# Design review: an antibody Fv against a B-box zinc finger

The target is a B-box zinc finger from Desulfomonile tiedjei.

Target sequence (residues cited without a prefix): MNRCMRHSDRDAEFYCQKDNMYMCRECACCHTPRLYCKFRSSCIINILTREGELQNCEESRAASSS

Starting Fv (heavy chain H:, light chain L:, each numbered sequentially): VH: QVQLQESGPGLVKPSETLSLTCTVSGGSISEFLVSWGWIRQPPGKGLEWIGSIASSGVTYYNPSLKSRVTISVDTSKNQFSLKMNSMTAADTAVYYCARAKIGHEISIPPRFYYYFDYWGQGTLVTVSS VL: QSALTQPPSVSGAPGQRVAISCTGSSANIGAGRSVHWYQQLPRTAPKLLIYGTSNRASGVPDRFSGSQSGTSASLVITGLQPEDEADYFCQSLEDDGTTFVFGTGTKVTVL

The predicted pose of the binder on its target:
């Protein structure tokens, strides 16, 4: 079982193939939601973000603060 | 265990709006990795997905019905609802609410799927003048 | 709306094997989307039978099995029993990740 890459004390529940990142539920997010990703429609992080269960990472914060 | 129950009128006049509510018990409508769906079945025919809603209010609709369907959620009542405008005799069917569970696995390439693991008992809606 | 194609009916004697096909396209099953199966006994709601292509739901006997290859999936019932007489529906997801699609349904008759 792969560990969360940001929280070494817990197992990963999600994987971003584009960025090769293993993430637990608490840290799961898409770093580049507006860039092309060939896995977009099959990516659970994408669908959960669209459904409001997960949030995008800090990408949108930079855009909204201007 | 999670249980779903449809409620609403069983008779609708042509051109009027159908309004149904699904009450969820034995679990939270805001549960992680689920969404909530409406499916109908005309007498003697197959199943047709109408649409689904996440507890956040994000909706997905069958493209063939989208123009006249609205699905909503009320998390404080643990309920979600269906409105369908401009009803005709062709809309006579048993209407089901169901929980859509999201399955996924860490895989290359990534995959997820939806399946309906709990269904209401269904309610017959007849459209007649 | 597109539907997954199933034979309208199949039949078998008690103890026999029946198979139900579920045929989609490159836009769903052929894109790697999983197939799920529901059993609908007369005058009842559908009940989950198989999810994620081959996983049996809780309480489902091991005589039910599912598989998927190419653009098609299959539900197999071995040791057919009188209580298996029902309608069976497959279901999948279009490759857009949000549009659900059901099969046309198959009536299983036990002779």
């Amino acid at each position: 079982m792969n560990r969360c890459m940001r929280h070494s004390d817990r197992d990963a529940e999600f994987y971003c193939q584009k960025d090769n990142m293993y993430m637990c539920r608490e840290c799961a997010c898409c770093h580049t939601p507006r860039l092309y990703c060939k896995f977009r429609s099959s990516c659970i992080i994408n669908i959960l973000t669209r459904e409001g269960e997960l949030q995008n990472c800090e990408e949108s914060r930079a855009a909204s603060s201007s | 265990q999670v249980q779903l129950q449809e409620s609403g009128p069983g008779l609708v006049k042509p051109s009027e709006t159908l309004s149904l509510t699904c009450t969820v018990s034995g679990g939270s409508i805001s549960e992680f990795l689920v969404s909530w769906g409406w499916i109908r079945q005309p007498p003697g025919k197959g199943l047709e997905w109408i649409g689904s809603i996440a507890s956040s209010g994000v909706t997905y609709y069958n493209p063939s019905l989208k123009s006249r369907v609205t699905i909503s959620v009320d998390t404080s009542k643990n309920q979600f609802s269906l409105k369908m405008n401009s009803m005709t005799a062709a809309d006579t069917a048993v209407y089901y609410c169901a929980r859509a569970k999201i399955g996924h696995e860490i895989s290359i390439p990534p995959r997820f799927y939806y399946y309906f693991d709990y269904w209401g008992q269904g309610t017959l809606v007849t459209v007649s003048s | 709306q597109s539907a997954l194609t199933q034979p309208p009916s199949v039949s078998g004697a008690p103890g026999q094997r029946v198979a139900i096909s579920c045929t989609g396209s490159s836009a769903n099953i052929g894109a790697g989307r999983s197939v799920h199966w529901y059993q609908q006994l007369p005058r009842t709601a559908p009940k989950l039978l198989i999810y994620g292509t081959s996983n049996r739901a809780s309480g489902v006997p091991d005589r039910f099995s599912g598989s998927q290859s190419g653009t098609s999936a299959s539900l197999v019932i071995t040791g057919l029993q009188p209580e298996d007489e029902a309608d069976y529906f497959c279901q999948s997801l279009e490759d857009d990740g949000t549009t659900f699609v059901f099969g046309t349904g198959t009536k299983v008759t036990v002779l």

Every structure and binding outcome here is a computed prediction, not a measurement.

## 1. Mutant H:P109Y/H:P110T/L:G97L

H:P109Y/H:P110T/L:G97L weakens predicted binding. Both CDR-H3 prolines rest against F39, whereas their replacements contact Q17, and the backbone hydrogen bond from H:110 to S42 disappears. L:L97 reaches S42 and I47, apparently without making up for the losses.

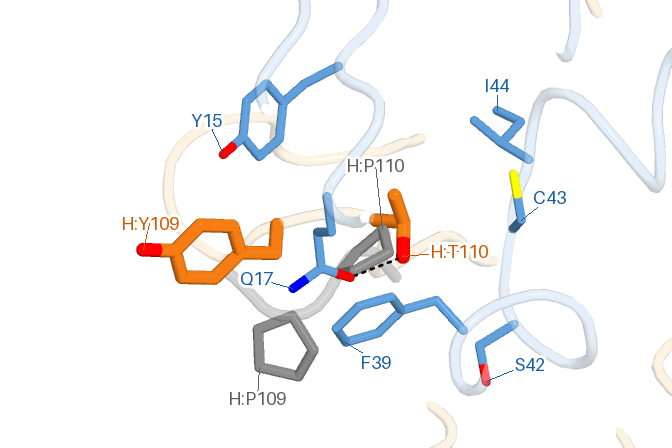
H:P110T and H:P109Y near Q17, F39 and S42, with old side chains gray, new ones orange and target residues blue. In every panel, a dashed line is a polar contact in that particular model; some don't hold up in repeat predictions, and the text doesn't count them.

## 2. Mutant H:F32I/H:Y60A/H:P109V

With H:F32I/H:Y60A/H:P109V, binding holds steady, per the model. H:I32 keeps R25 but gives up F14, L48 and E53, H:A60 cannot reach R50 or E51, and H:V109 leaves F39. New contacts, including a backbone hydrogen bond from H:L33 to E53, may compensate. The edits are not kept.

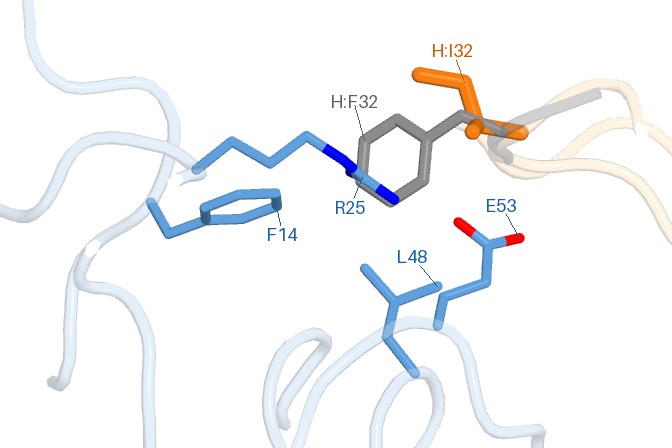
H:F32I beside F14, R25, L48 and E53.

## 3. Mutant H:P110T/H:Y114N/L:D95S

Carrying H:P110T/H:Y114N/L:D95S, the Fv is predicted to be a weaker binder than the running best. H:N114 loses the tyrosine's hydrogen bond to E51, plausibly because it is too short. H:T110 and L:S95 only graze the target, giving up backbone hydrogen bonds to S42 and S41 respectively.

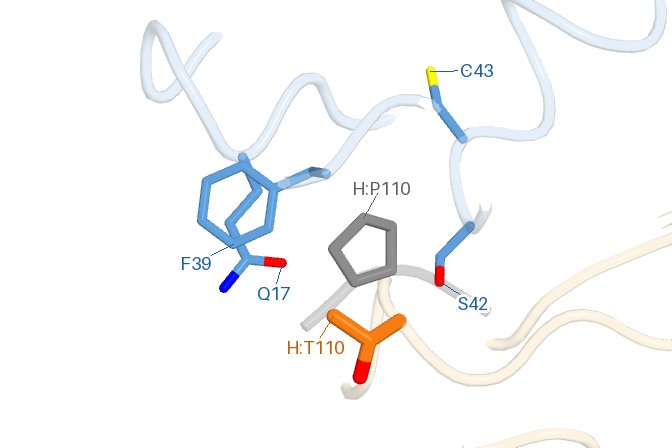
H:P110T near Q17, F39 and S42.

## 4. Mutant H:H104Y/H:I108K/H:F112Y

The expectation is that H:H104Y/H:I108K/H:F112Y leaves binding unchanged. Both tyrosines preserve the packing of the rings they replace, H:Y104 against F14 and I44, and H:Y112 against S42, C43, I44 and I47. H:Y112 adds a hydrogen bond to the S41 backbone, while H:K108 loses Y15. The starting design remains the running best.

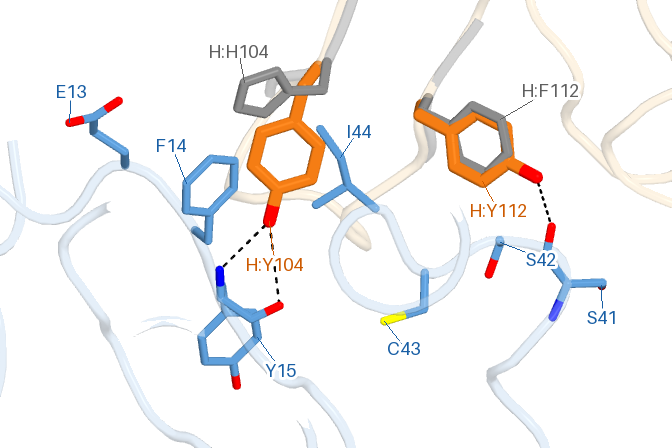
H:F112Y and H:H104Y with F14, S41, S42 and I44.

## 5. Mutant L:R33N

Predicted affinity following L:R33N decreases relative to the running best. The CDR-L1 arginine hydrogen-bonds to the S41 backbone, but asparagine makes no lasting contact. L:D95 also loses its bond to S41, so a looser light-chain hold on this helix is a likely cause.

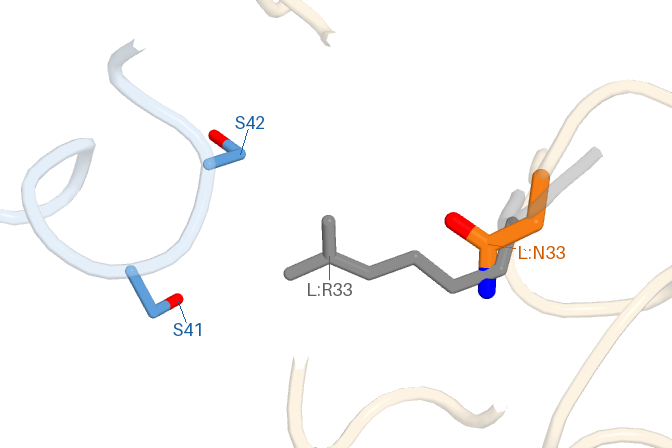
L:R33N beside S41 and S42.

## 6. Mutant H:F32R/H:A54H/H:I102Y

H:F32R/H:A54H/H:I102Y has no clear effect on modelled binding. H:R32 forms a salt bridge with E53, H:H54 hydrogen-bonds to the same glutamate, and H:Y102 bonds to E13. However, the pose shifts, the phenylalanine's packing against F14, R25 and L48 goes, and H:H104 leaves F14 and I44. Polar gains seem to cancel against nonpolar losses, and the edits are dropped.

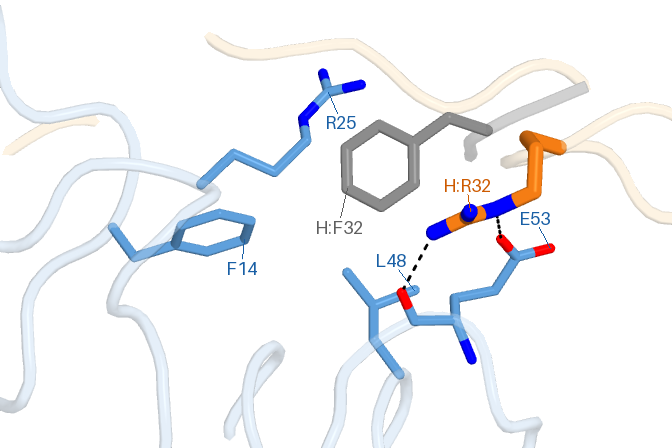
H:F32R among F14, R25, L48 and E53.

## 7. Mutant H:I106S/H:P110S/H:F112L

With H:I106S/H:P110S/H:F112L, binding drops in the model. H:I106 covers A12 and the strand residues E13, F14, Y15 and Y22, a largely aromatic surface that the small, polar serine abandons. H:S110 only brushes Q17 and S42, and H:L112 loses C43. Reduced hydrophobic burial is a plausible explanation.

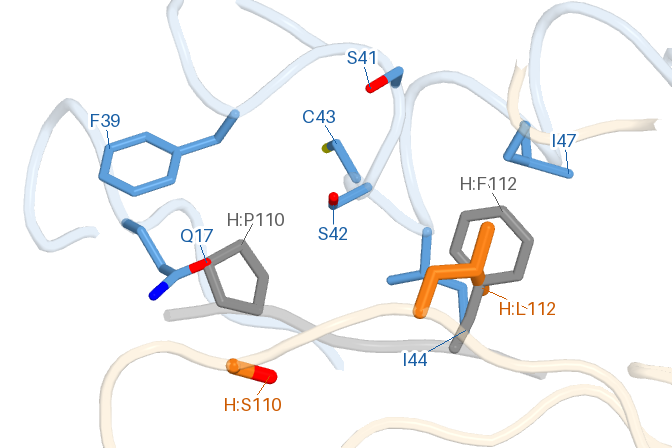
H:F112L and H:P110S near Q17, S42, C43, I44 and I47.

## 8. Mutant H:F32W/H:P110S/H:Y114R

Carrying H:F32W/H:P110S/H:Y114R, the Fv is predicted to be a stronger binder than the running best. In CDR-H1, H:W32 stays against F14 and R25 and adds hydrogen bonds to E53, consistent with a ring that can both pack and donate. H:R114 turns a hydrogen bond with E51 into a salt bridge. H:S110 leaves F39 and moves its backbone bond from S42 to Q17. Better pairing with the glutamates may explain the gain, though no edit is isolated. All three carry forward.

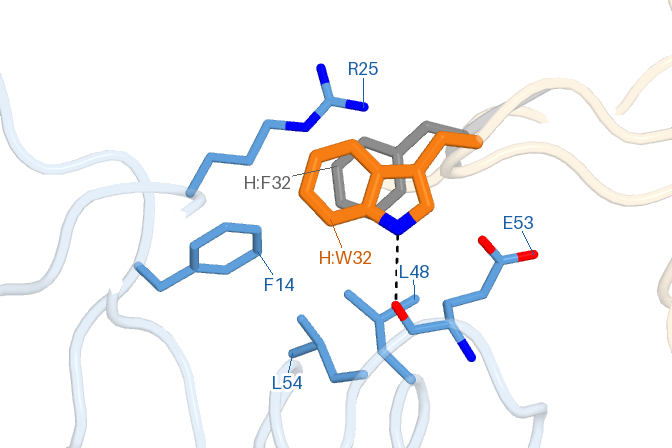
H:F32W with F14, R25, L48 and E53.

## 9. Mutant H:A54V/H:I106L/H:I108K

The expectation is that H:A54V/H:I106L/H:I108K strengthens binding. In CDR-H2, the larger H:V54 touches E53 as well as E51. H:L106 trades packing against Y15 and Y22 for contact with F14 and a backbone hydrogen bond to Y22. The long H:K108 lies along Y15 and extends to Q17. The benefit may come from a closer fit at both patches, and this mutant becomes the running best.

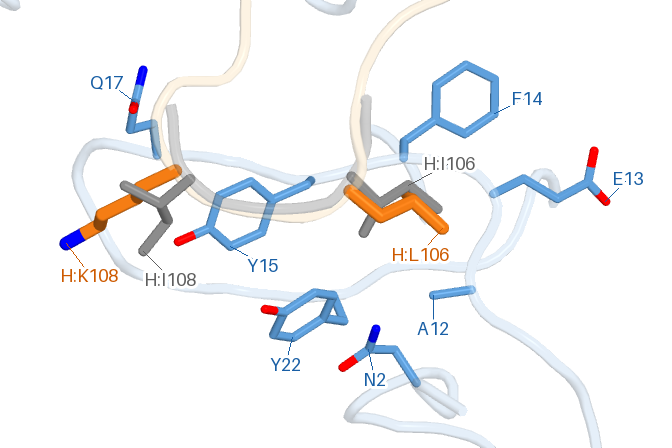
H:I106L and H:I108K beside F14, Y15, Q17 and Y22.

## 10. Mutant H:L106G/H:F112I/H:R114Y

Computed affinity following H:L106G/H:F112I/H:R114Y falls far below that of the running best. Glycine leaves nothing to cover E13 and F14, H:I112 no longer packs against S42 or C43, and neutral H:Y114 cannot keep the E51 salt bridge. The pose shifts and contacts with E53 are lost. Disturbing these separate anchors together probably accounts for the size of the fall.

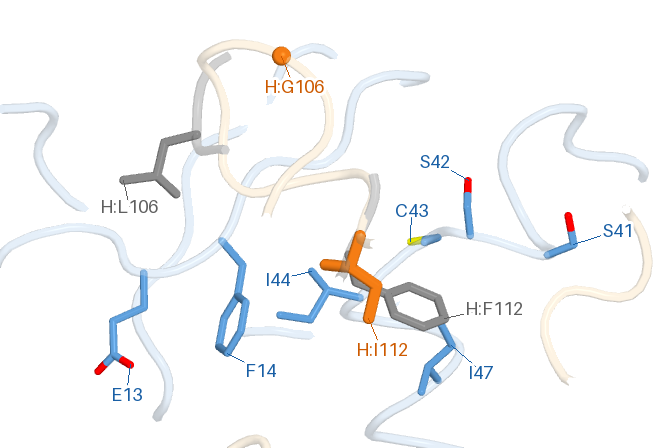
H:F112I and H:L106G with E13, F14, S42, C43 and I44.

## 11. Mutant H:I102T/H:L106F/H:S107L

H:I102T/H:L106F/H:S107L weakens predicted binding. H:F106 spreads over N2, A12 and the strands, but H:H104 and H:K108 lose Y15, perhaps crowded by the ring. The smaller H:T102 gives up L48, and H:L107 hardly meets the target. Wider coverage by one residue need not improve the whole interface.

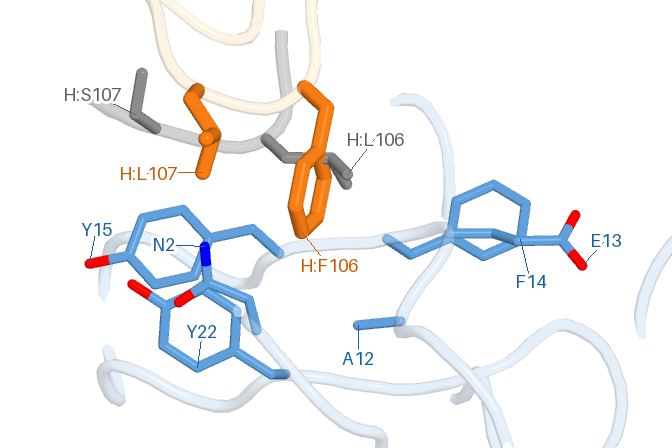
H:L106F and H:S107L near N2, F14, Y15 and Y22.

## 12. Mutant H:S56Y/H:H104Q/H:F112L

With H:S56Y/H:H104Q/H:F112L, binding drops, per the model. H:Y56 leans on G52 and E53 but forfeits the serine's hydrogen bond to the E51 backbone. H:Q104 loses F14, and H:L112 retains only I44 from the phenylalanine's helical patch. Any of these losses could contribute.

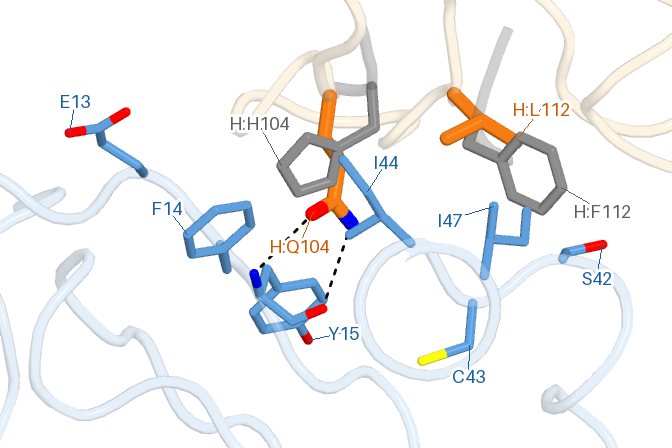
H:H104Q and H:F112L among F14, Y15, S42, I44 and I47.

## 13. Mutant H:L106I/H:P109L/H:F112M

Carrying H:L106I/H:P109L/H:F112M, the Fv is expected to bind more weakly than the running best. H:I106 still covers the strands but lacks the backbone bond to Y22, while H:L109 settles against Q17. H:M112 loses S42 and C43, suggesting that a flexible chain fills this site less well than a flat ring. CDR-H1 also loses hydrogen bonds to E53.

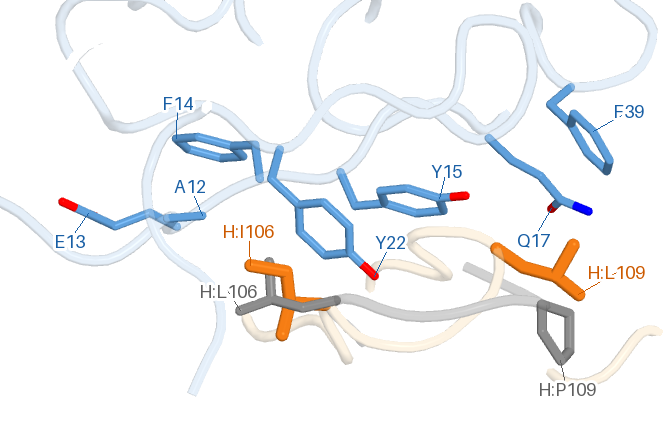
H:L106I and H:P109L with E13, F14, Q17 and Y22.

## 14. Mutant H:R111H

The prediction is that H:R111H leaves binding essentially unchanged. Histidine rests against S42 as arginine does, so a firm positive charge seems unnecessary here. The H:L106 bond to Y22 and the H:K108 contact with Q17 disappear without evident cost. The running best keeps arginine.

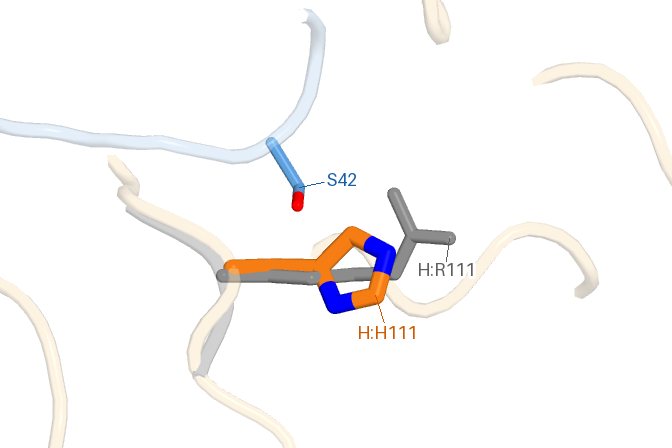
H:R111H next to S42.

## 15. Mutant H:V34A/H:G103S/H:S110W

Modelled affinity following H:V34A/H:G103S/H:S110W decreases from the running best. H:W110 leaves Y15, lies against Q17 and switches its backbone bond to S42. H:34 and H:103 have little target contact before or after. The cost may be indirect, since nearby H:W32 and H:L33 lose hydrogen bonds to E53, and H:H104 loses its bond to E13.

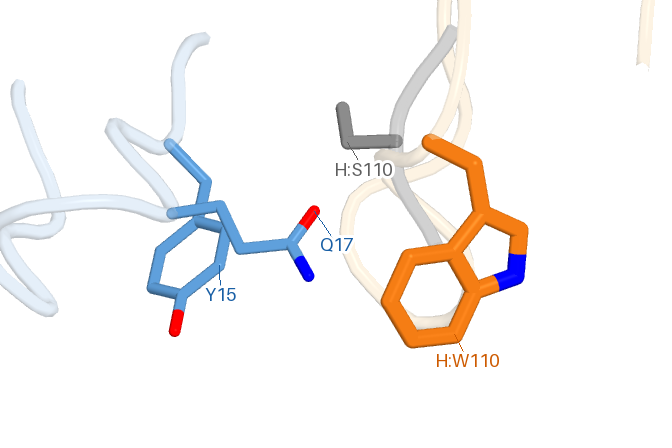
H:S110W beside Y15 and Q17.

## 16. Mutant L:R33Y

L:R33Y improves predicted binding and is kept. Tyrosine gives up the hydrogen bond to the S41 backbone and only skims that residue, while L:D96 comes into contact with it. Asparagine loses the same bond in mutant 5, on an earlier background, with the opposite outcome. That bond alone therefore seems not to decide the result, and the contacts do not fully explain the gain.

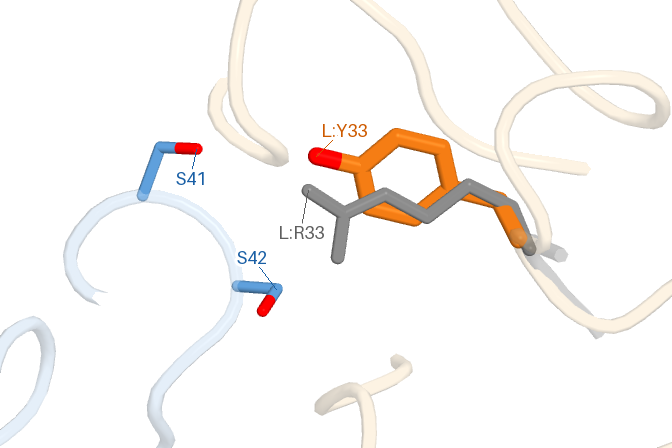
L:R33Y near S41 and S42.

## The best design and what the target wants

Mutant 16 is the best design, with predicted binding far better than the start. It carries H:F32W/H:A54V/H:I106L/H:I108K/H:P110S/H:Y114R/L:R33Y.

Final sequence: VH: QVQLQESGPGLVKPSETLSLTCTVSGGSISEWLVSWGWIRQPPGKGLEWIGSIVSSGVTYYNPSLKSRVTISVDTSKNQFSLKMNSMTAADTAVYYCARAKIGHELSKPSRFYRYFDYWGQGTLVTVSS VL: QSALTQPPSVSGAPGQRVAISCTGSSANIGAGYSVHWYQQLPRTAPKLLIYGTSNRASGVPDRFSGSQSGTSASLVITGLQPEDEADYFCQSLEDDGTTFVFGTGTKVTVL

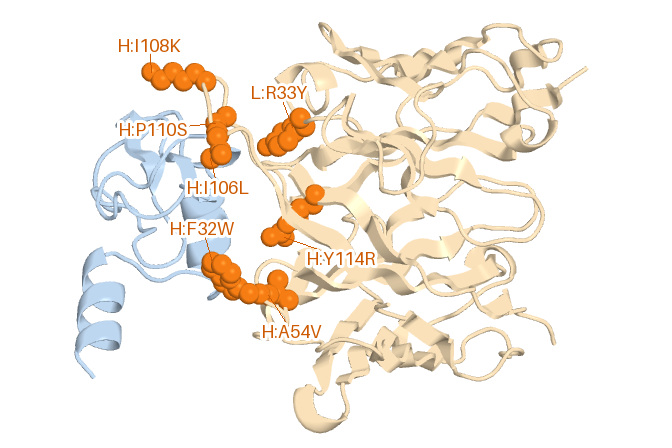
The final complex, with the target pale blue, the binder pale orange and side chains that differ from the start as orange spheres.

The predictions favor a CDR-H3 that spans the target's strands and helical surface, although most preferences are inferred from combined edits. Against S42, C43, I44 and I47, they favor an aromatic ring at H:112, supported by hydrophobic H:I102 on I44 and L48. Around F14, Y15, Q17 and Y22, they favor a ring at H:104, leucine at H:106 and the reach of H:K108, with a small serine accepted at H:110.

At acidic E51 and E53, the favored combination is a positive H:R114, an aromatic donor in H:W32, a compact H:V54 and a small hydrogen-bonding H:S56. Tyrosine is preferred at L:33, the only improvement traced to a single edit. H:60 and H:111 appear more tolerant.

The predictions argue against leucine, isoleucine or methionine at H:112, serine or glycine at H:106, asparagine at L:33, and losing the link from H:114 to E51. New polar contacts appear to bring little when they displace existing hydrophobic packing.